How does a small protein grip a surface made largely of proline, alanine and methionine? This site on a DUF2249 domain-containing protein from Stenotrophomonas offers nonpolar side chains, some exposed backbone and only a few polar residues, so a binder has little charge to steer by.

The target's sequence is: MNTVTAPRLDLRGLPAPQPMERIIACLHTLPPGQRLVALTPMYPAPLLPMLEQMGFAWDAQTTTDGACLVVCHAADRHLLDAPPAP

The starting design is a 71-residue minibinder: QDKWEMIKAEPDKKIKEYYFESIRNGKTYLFRLSSKGASLLKSSDGEKEKVTISPTEMYIAWWEYEKRKRQ

This is the structural model for those sequences.
């Protein structure tokens, strides 16, 4: 109805496997057309193939303090190219 | 007991496939992780035993492996 609000998670500082658990839980309720942005304490390499297995597309970039992960449904892959909304 | 210790990881961020060597119960296993899950490729005892690793187990082993590299 109003502006679409994408979920954002700051998971830095959490021990494994909590960042994985939190991301998966959020994705279970992610509406089509939305994307999840998650800040993780480390590049989440083992999670990434699992996201594809679950039917999601992703983009992950290493940052100074961990990684920034963007996830959306596979059908909404174009959302990975969009810049974060102001 | 049944804990995995990852000793080598060769991730390719662009290909989205990973090869991990991990130890459990004194045996070394080579896994390939892809969108189809984890597949055992090789074991130190010649793949005599079918062994699996869960996504959670692999994430924890990866986490501990990366922590060791940073120290």
């Amino acid at each position: 109805m109003n502006t679409v609000t994408a979920p954002r998670l700051d998971l830095r500082g959490l021990p494994a496997p909590q960042p994985m658990e939190r991301i998966i839980a959020c994705l279970h309720t992610l509406p089509p057309g939305q994307r999840l942005v998650a800040l993780t304490p480390m590049y989440p390499a083992p999670l990434l193939p699992m996201l594809e297995q679950m039917g999601f597309a992703w983009d992950a970039q290493t940052t100074t303090d961990g990684a920034c992960l963007v996830v959306c449904h596979a059908a909404d892959r174009h959302l990975l190219d969009a810049p974060p909304a102001p | 007991q049944d804990k995995w210790e990852m000793i080598k990881a060769e991730p390719d961020k662009k290909i989205k496939e990973y090869y991990f060597e991990s130890i459990r119960n004194g045996k070394t296993y080579l896994f390939r992780l892809s969108s189809k899950g984890a597949s055992l490729l090789k074991s130190s005892d010649g793949e005599k035993e079918k062994v699996t690793i869960s996504p959670t187990e692999m994430y924890i082993a990866w986490w501990e492996y990366e922590k060791r590299k940073r120290q």

Every structure and every verdict on binding here is computed, and none has been measured.

At the start, the binder's helix lays Tyr59, Trp62 and Trp63 against two stretches of the target, Leu14 to Met20 and Pro41 to Pro46. The binder's strands bring Tyr18 and Leu33 onto the target helix bearing Ala45, Pro46 and Pro49. Each mutant is made from the best design so far, the reference, and its swaps are carried forward only if it becomes the new reference.

What happens if the binder takes serine 34 to glutamate and tyrosine 59 to isoleucine? The pair is expected to hurt. In the reference, Tyr59 lies across the target's Ala16, Pro17, Met20 and Pro44, while loop residue Ser34 only grazes target Pro49. The mutant cannot be placed reliably on the target, so its contacts are unknown. Losing the broad ring is a plausible cause, though the new charge may contribute.

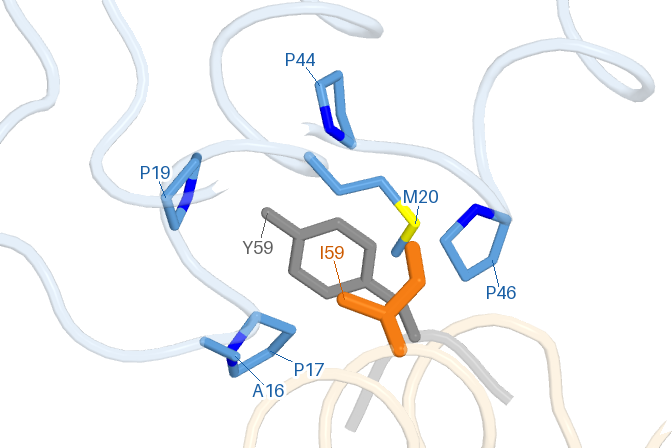
Tyrosine 59 to isoleucine, with the old side chain gray, the new one orange and target residues, including Pro17, Met20 and Pro44, blue. In every panel, a dashed line is a polar contact in that particular model; the text goes by what most predictions agree on, which may be fewer bonds.

How about serine 35 to lysine with tryptophan 63 to phenylalanine? These swaps are expected to help, and the mutant becomes the reference. On the helix, Phe63 keeps the target's Ala16, Pro41 and Met42 but gives up Leu14 and Pro15. In the loop, Ser35 rests on target Glu52, whereas Lys35 skims Pro49, Glu52 and Gln53. The smaller ring may fit more easily, or lysine may suit the nearby acid.

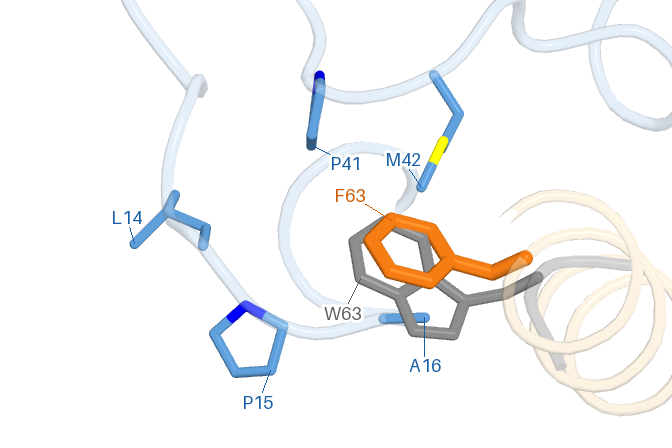
Tryptophan 63 to phenylalanine, beside target Leu14, Pro15, Ala16, Pro41 and Met42.

What do serine 22 to leucine and isoleucine 60 to threonine do together? They are expected to help, and both are carried forward. Strand position 22 has no lasting contact with the target in either form. On the helix, Ile60 touches target Ala16 and Pro17, and Thr60 keeps only Ala16. The binder's Phe20 now meets target Pro46, so a small resettling of the interface may explain the gain.

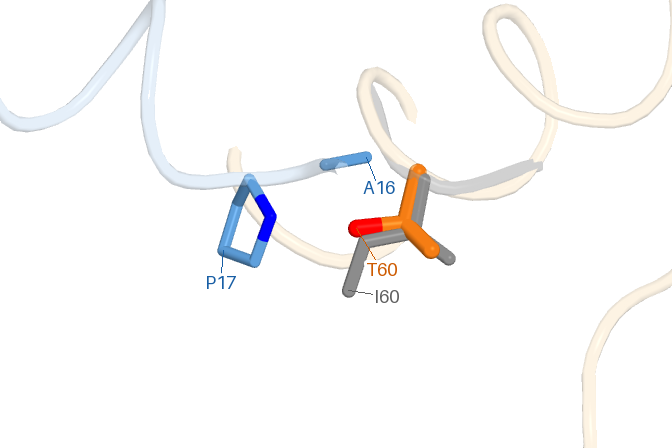
Isoleucine 60 to threonine, next to target Ala16 and Pro17.

Where do lysine 16 to glycine, lysine 35 to serine and phenylalanine 63 to tryptophan lead? The combination is expected to hurt. Phe63, which by now also reaches target Pro15, touches Pro41, and Trp63 does not. Gly16 trades a glancing contact with target Glu52 for equally faint ones with Pro49 and Trp58. Ser35 gains a backbone hydrogen bond to target Gln53, and the binder's Ile15 and Trp62 gain packing on target Trp58 and Tyr43, respectively. A strand loosened by glycine, or the bulkier ring, may outweigh these additions.

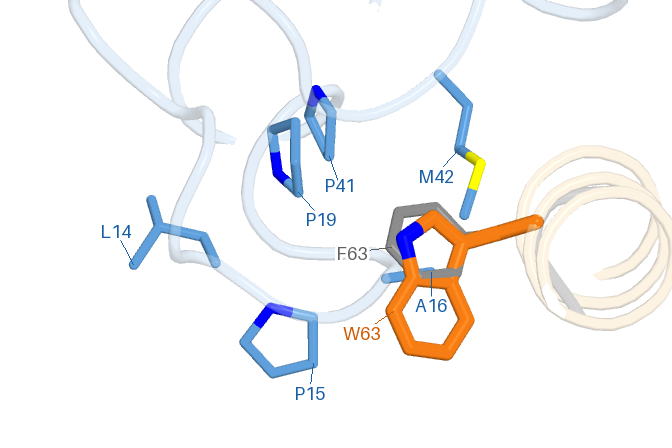
Phenylalanine 63 to tryptophan, among target Pro15, Ala16, Pro41 and Met42.

What would you predict for tyrosine 18 to aspartate with phenylalanine 63 to tyrosine? Together they are expected to hurt. Tyr63 preserves the ring's packing and adds a hydrogen bond to the backbone of target Leu14, and the binder's Pro55 picks up target Met50. But where Tyr18 covers target Ala45 and Pro49, Asp18 hardly reaches Ala45. A short, charged side chain facing that nonpolar patch is the likelier liability.

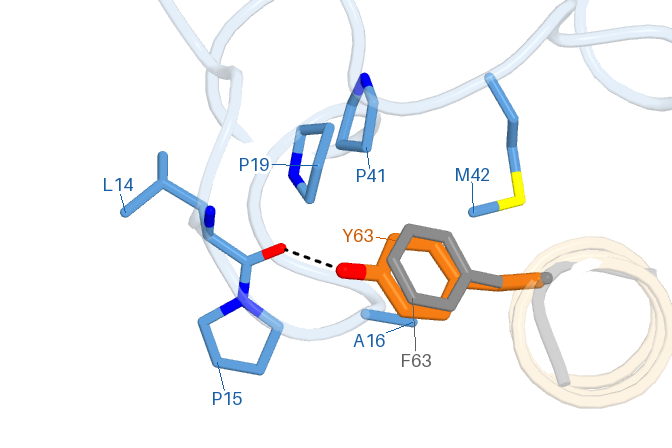
Phenylalanine 63 to tyrosine, with target Leu14, Pro15, Ala16, Pro41 and Met42.

How does the binder take glutamine 1 to serine, isoleucine 15 to arginine and glutamate 66 to glutamine? This set is expected to help, and it joins the reference. Loop positions 1 and 15 make no persistent target contact before or after, and helix position 66 lies on target Met42 either way. A neutral amide may suit methionine better than a carboxylate does, but the contacts do not explain the gain.

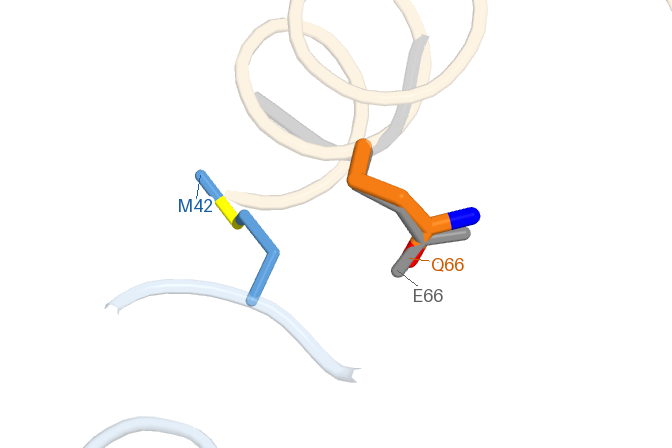
Glutamate 66 to glutamine, beside target Met42.

What follows from tyrosine 18 to valine and tryptophan 62 to tyrosine? They are expected to hurt badly. Val18 still touches target Ala45, and Tyr62 repeats tryptophan's hydrogen bond to the backbone of target Tyr43 and its packing on Ala45 and Pro46. The losses appear elsewhere on the binder's helix: Met58 leaves target Pro46, Lys67 leaves target Met42, and Arg70 loses its hydrogen bond to the backbone of target Pro41. Perhaps the helix must shift for the replacements to reach the same partners.

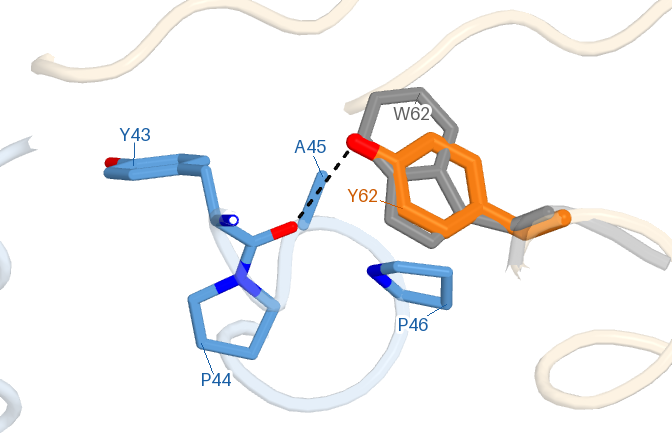
Tryptophan 62 to tyrosine, against target Tyr43, Pro44, Ala45 and Pro46.

And two loop neighbours, serine 34 to threonine and lysine 35 to serine? They are expected to make little difference, so the reference stands. Thr34 brushes target Pro49 just as serine does. Ser35 settles against target Glu52 and Gln53, which lysine only skims, and the binder's Tyr18 regains target Pro49, a contact absent from this reference. The positive charge at 35 appears dispensable.

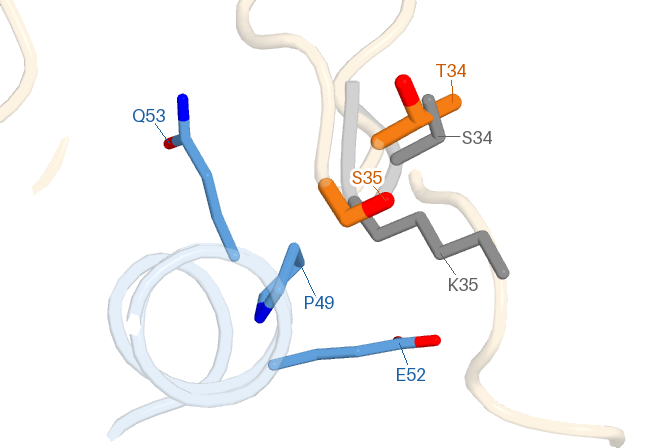
Lysine 35 to serine and serine 34 to threonine, near target Pro49, Glu52 and Gln53.

What comes of tyrosine 18 to glutamate with serine 34 to histidine? These swaps are expected to hurt a great deal. Tyr18 rests on target Ala45, while Glu18 finds no stable partner. His34 stays at the fringe of target Pro49, and a new contact between binder Pro55 and target Met50 does not compensate. As with aspartate, an acid at 18 seems a poor match for this nonpolar face.

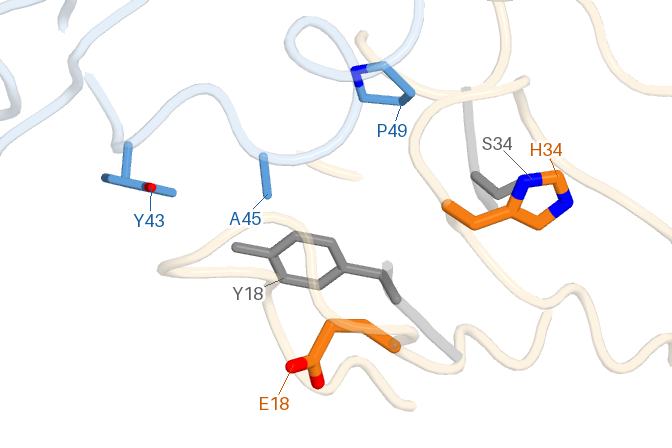
Tyrosine 18 to glutamate and serine 34 to histidine, with target Tyr43, Ala45 and Pro49.

What does a charge reversal, glutamate 5 to lysine, do? It is expected to leave binding about where it is, and it is not kept. Neither side chain at this position on the binder's first strand engages the target, which is probably why the sign of the charge matters so little.

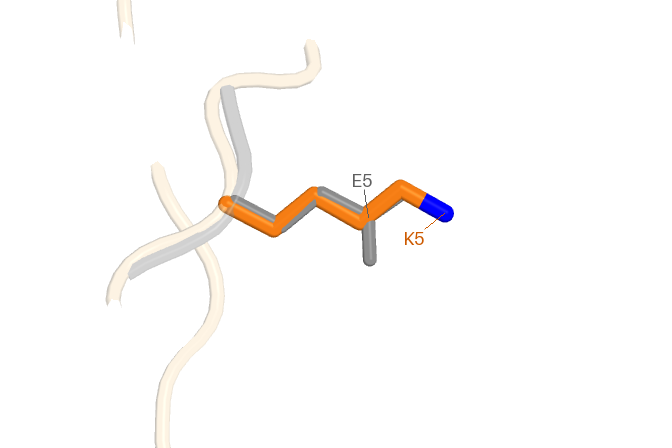
Glutamate 5 to lysine, with no target residue close enough to draw.

How do tyrosine 18 to leucine, serine 34 to tyrosine and threonine 60 to glutamate fare? The trio is expected to hurt severely. In the reference, these positions touch target Ala45, the edge of Pro49 and Ala16, respectively, but no dependable arrangement emerges for the mutant. A lost ring on the strand, extra bulk in the loop and a charge beside alanine could each be responsible.

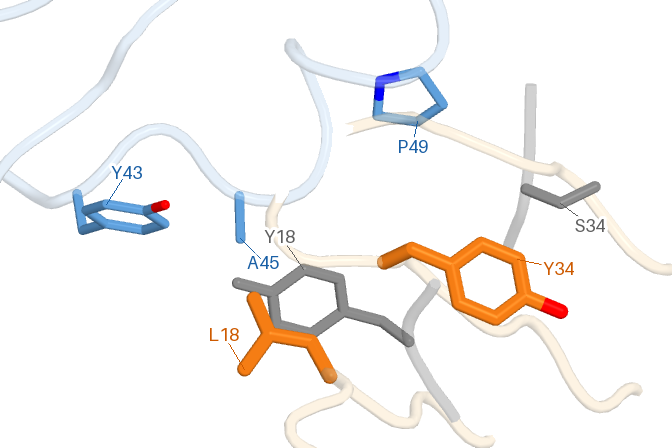
Tyrosine 18 to leucine and serine 34 to tyrosine, near target Tyr43, Ala45 and Pro49.

What about proline 11 to leucine by itself? This swap is expected to help, and the reference now includes it. Pro11, on the first strand, has no regular contact with the target, whereas Leu11 reaches the target's Tyr43 and Ala45. The binder's Tyr18 also recovers target Pro49. Here the credit belongs to one swap, most likely because the longer nonpolar side chain widens the buried patch.

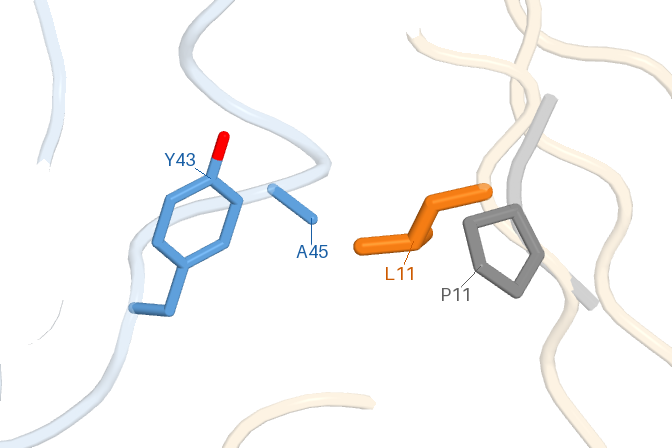
Proline 11 to leucine, beside target Tyr43 and Ala45.

What is the effect of glycine 37 to tyrosine with tyrosine 59 to phenylalanine? It is expected to hurt greatly. Phe59 retains tyrosine's target partners, Ala16, Pro17, Pro19, Met20 and Pro44, and adds Leu47, while position 37 just grazes target Gln53 either way. Yet binder Leu11 loses target Ala45, Tyr18 loses target Pro49, and Phe63 loses target Pro15. The missing hydroxyl may alter how the binder sits, or its loop may need glycine's flexibility.

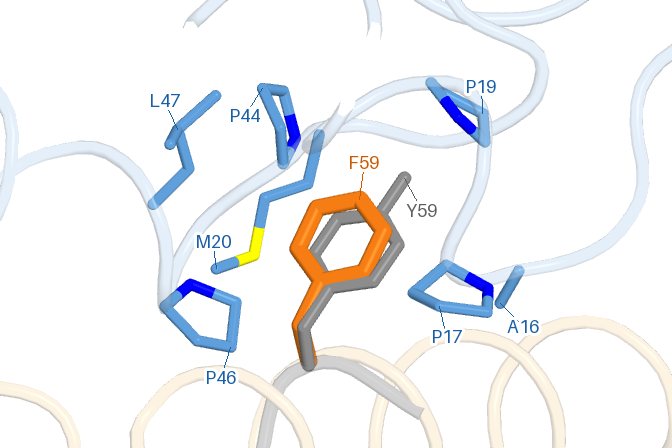
Tyrosine 59 to phenylalanine, among target Ala16, Pro17, Pro19, Met20, Pro44 and Leu47.

Suppose the swaps are lysine 13 to histidine, lysine 35 to tyrosine and tryptophan 62 to phenylalanine? Together they are expected to hurt. Phe62 still covers target Ala45 and Pro46, but without the indole NH it cannot donate a hydrogen bond to the backbone of target Tyr43. Tyr35 loses the backbone hydrogen bond that Lys35 now makes to target Gln53, and loop residue His13 gives up a faint touch on target Tyr43. The lost hydrogen bonds offer a reasonable explanation.

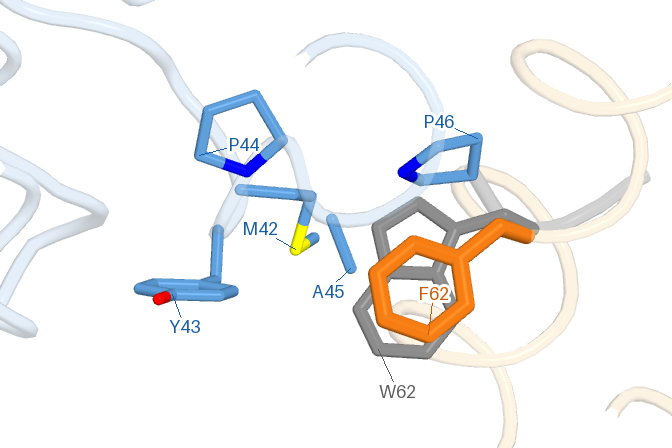
Tryptophan 62 to phenylalanine, against target Tyr43, Ala45 and Pro46.

Which way do leucine 11 to tryptophan and tyrosine 18 to phenylalanine move things? They are expected to hurt. Phe18 sits on target Ala45 and Pro49 as tyrosine does, but Trp11 loses leucine's hold on target Tyr43 and Ala45. The indole may be too large to tuck in there, although a role for the hydroxyl at 18 cannot be excluded.

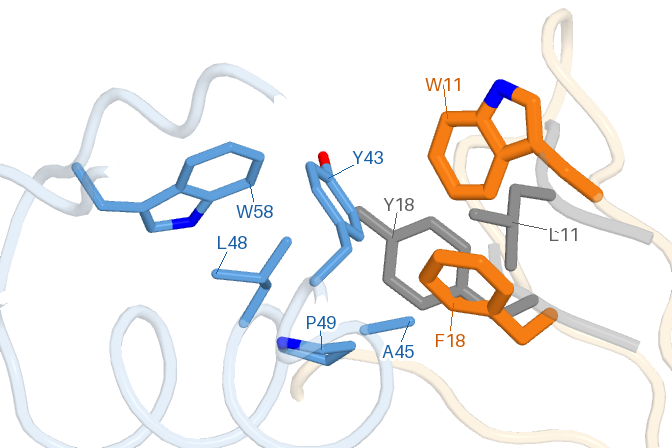
Tyrosine 18 to phenylalanine and leucine 11 to tryptophan, with target Tyr43, Ala45 and Pro49.

What if lysine 35 to tyrosine comes with phenylalanine 63 to leucine? That pairing is expected to hurt. This time Tyr35 keeps the backbone hydrogen bond to target Gln53 and adds packing on Glu52. Leu63 holds target Ala16 and Met42 but lets go of Pro15 and Pro41. It is tempting to blame the lost proline contacts, but this mutant cannot separate them from the cost of a bulky ring in the loop.

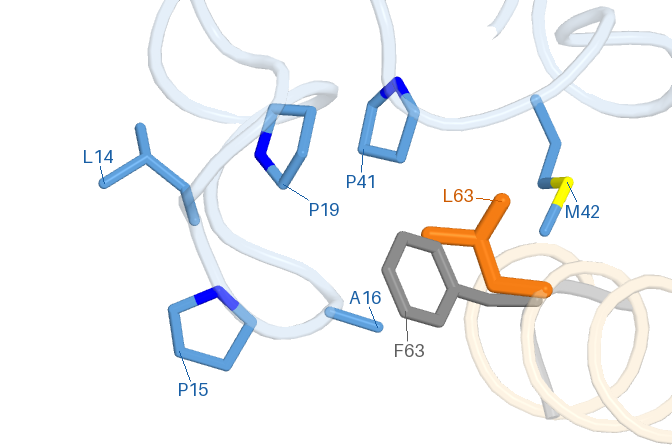
Phenylalanine 63 to leucine, near target Pro15, Ala16, Pro41 and Met42.

How much rides on lysine 16 to alanine, lysine 36 to arginine and lysine 67 to glycine? These swaps are expected to hurt. Ala16 loses a light contact with target Glu52, and Arg36 brushes target Gln53 as lysine does. Lys67 lays its side chain on target Met42, which Gly67 scarcely reaches. Since glycine also tends to destabilize helices, position 67 is a reasonable suspect.

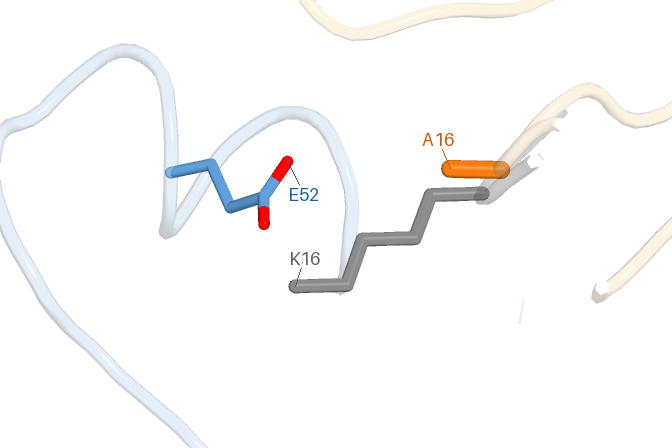
Lysine 16 to alanine, beside target Glu52.

What should we make of threonine 56 to arginine with tyrosine 59 to isoleucine? These helix swaps are expected to hurt heavily. Arg56 keeps target Pro17 and adds a salt bridge to Glu21. Ile59 keeps target Pro17 and Met20 and finds Pro46, but abandons Ala16, Pro19 and Pro44. Binder Thr60 also leaves target Ala16, while Lys16 gains target Glu52. Both mutants carrying Ile59 fare poorly, suggesting that a short branched chain cannot span this surface as the ring does.

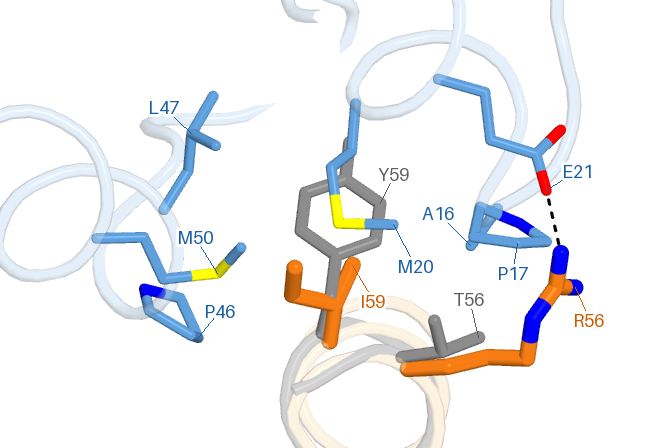
Tyrosine 59 to isoleucine and threonine 56 to arginine, with target Ala16, Pro17, Met20 and Glu21.

What results from phenylalanine 63 to aspartate and arginine 70 to alanine? They are expected neither to help nor to hurt appreciably, and the reference stays. Asp63 keeps target Ala16 and Met42 but loses Pro15 and Pro41. Ala70 gives up both target Met42 and the hydrogen bond to the Pro41 backbone. Again binder Lys16 gains target Glu52 and Thr60 loses target Ala16. The contacts do not explain this tolerance, which cautions against blaming the Leu63 result on lost proline packing.

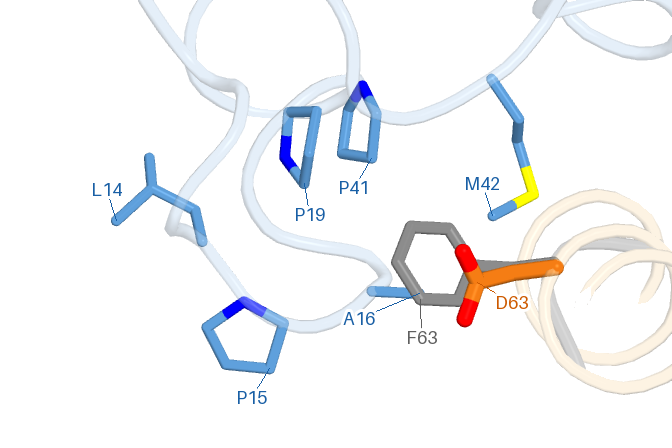
Phenylalanine 63 to aspartate, among target Pro15, Ala16, Pro41 and Met42.

The best design overall is the reference that gains Leu11: SDKWEMIKAELDKKRKEYYFELIRNGKTYLFRLSKKGASLLKSSDGEKEKVTISPTEMYTAWFEYQKRKRQ

It carries Ser1, Leu11, Arg15, Leu22, Lys35, Thr60, Phe63 and Gln66. It is predicted to bind far better than the starting design, with a confidently modelled interface.

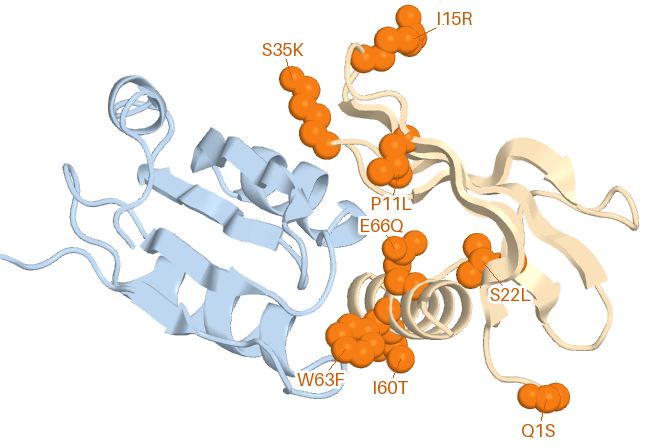
The final complex, with the target pale blue, the binder pale orange and side chains that differ from the start as orange spheres.

So what does this target want? The predictions favor broad nonpolar packing, supported by hydrogen bonds to the target's backbone. On the binder's helix, they favor tyrosine at 59 to span the target from Ala16 and Pro17 to Pro44, and tryptophan at 62 to cover target Ala45 and Pro46 while bonding to the Tyr43 backbone. On the strands, they favor leucine at 11 and tyrosine at 18 around target Ala45, with binder Phe20 and Leu33 resting on target Pro46. Phenylalanine at 63, glutamine at 66 and lysine at 67 suit the region around target Met42, though positions 63 and 70 show some latitude.

Most swaps come in groups, so the warnings are inferences. The predictions disfavor acids or smaller aliphatic chains at binder position 18, isoleucine at 59, smaller rings at 62, tryptophan at 11, tyrosine in the loop from 34 to 37, and glycine at 16 or 67. They also suggest that an extra salt bridge or hydrogen bond does not repay the loss of aromatic packing at 18 or 59.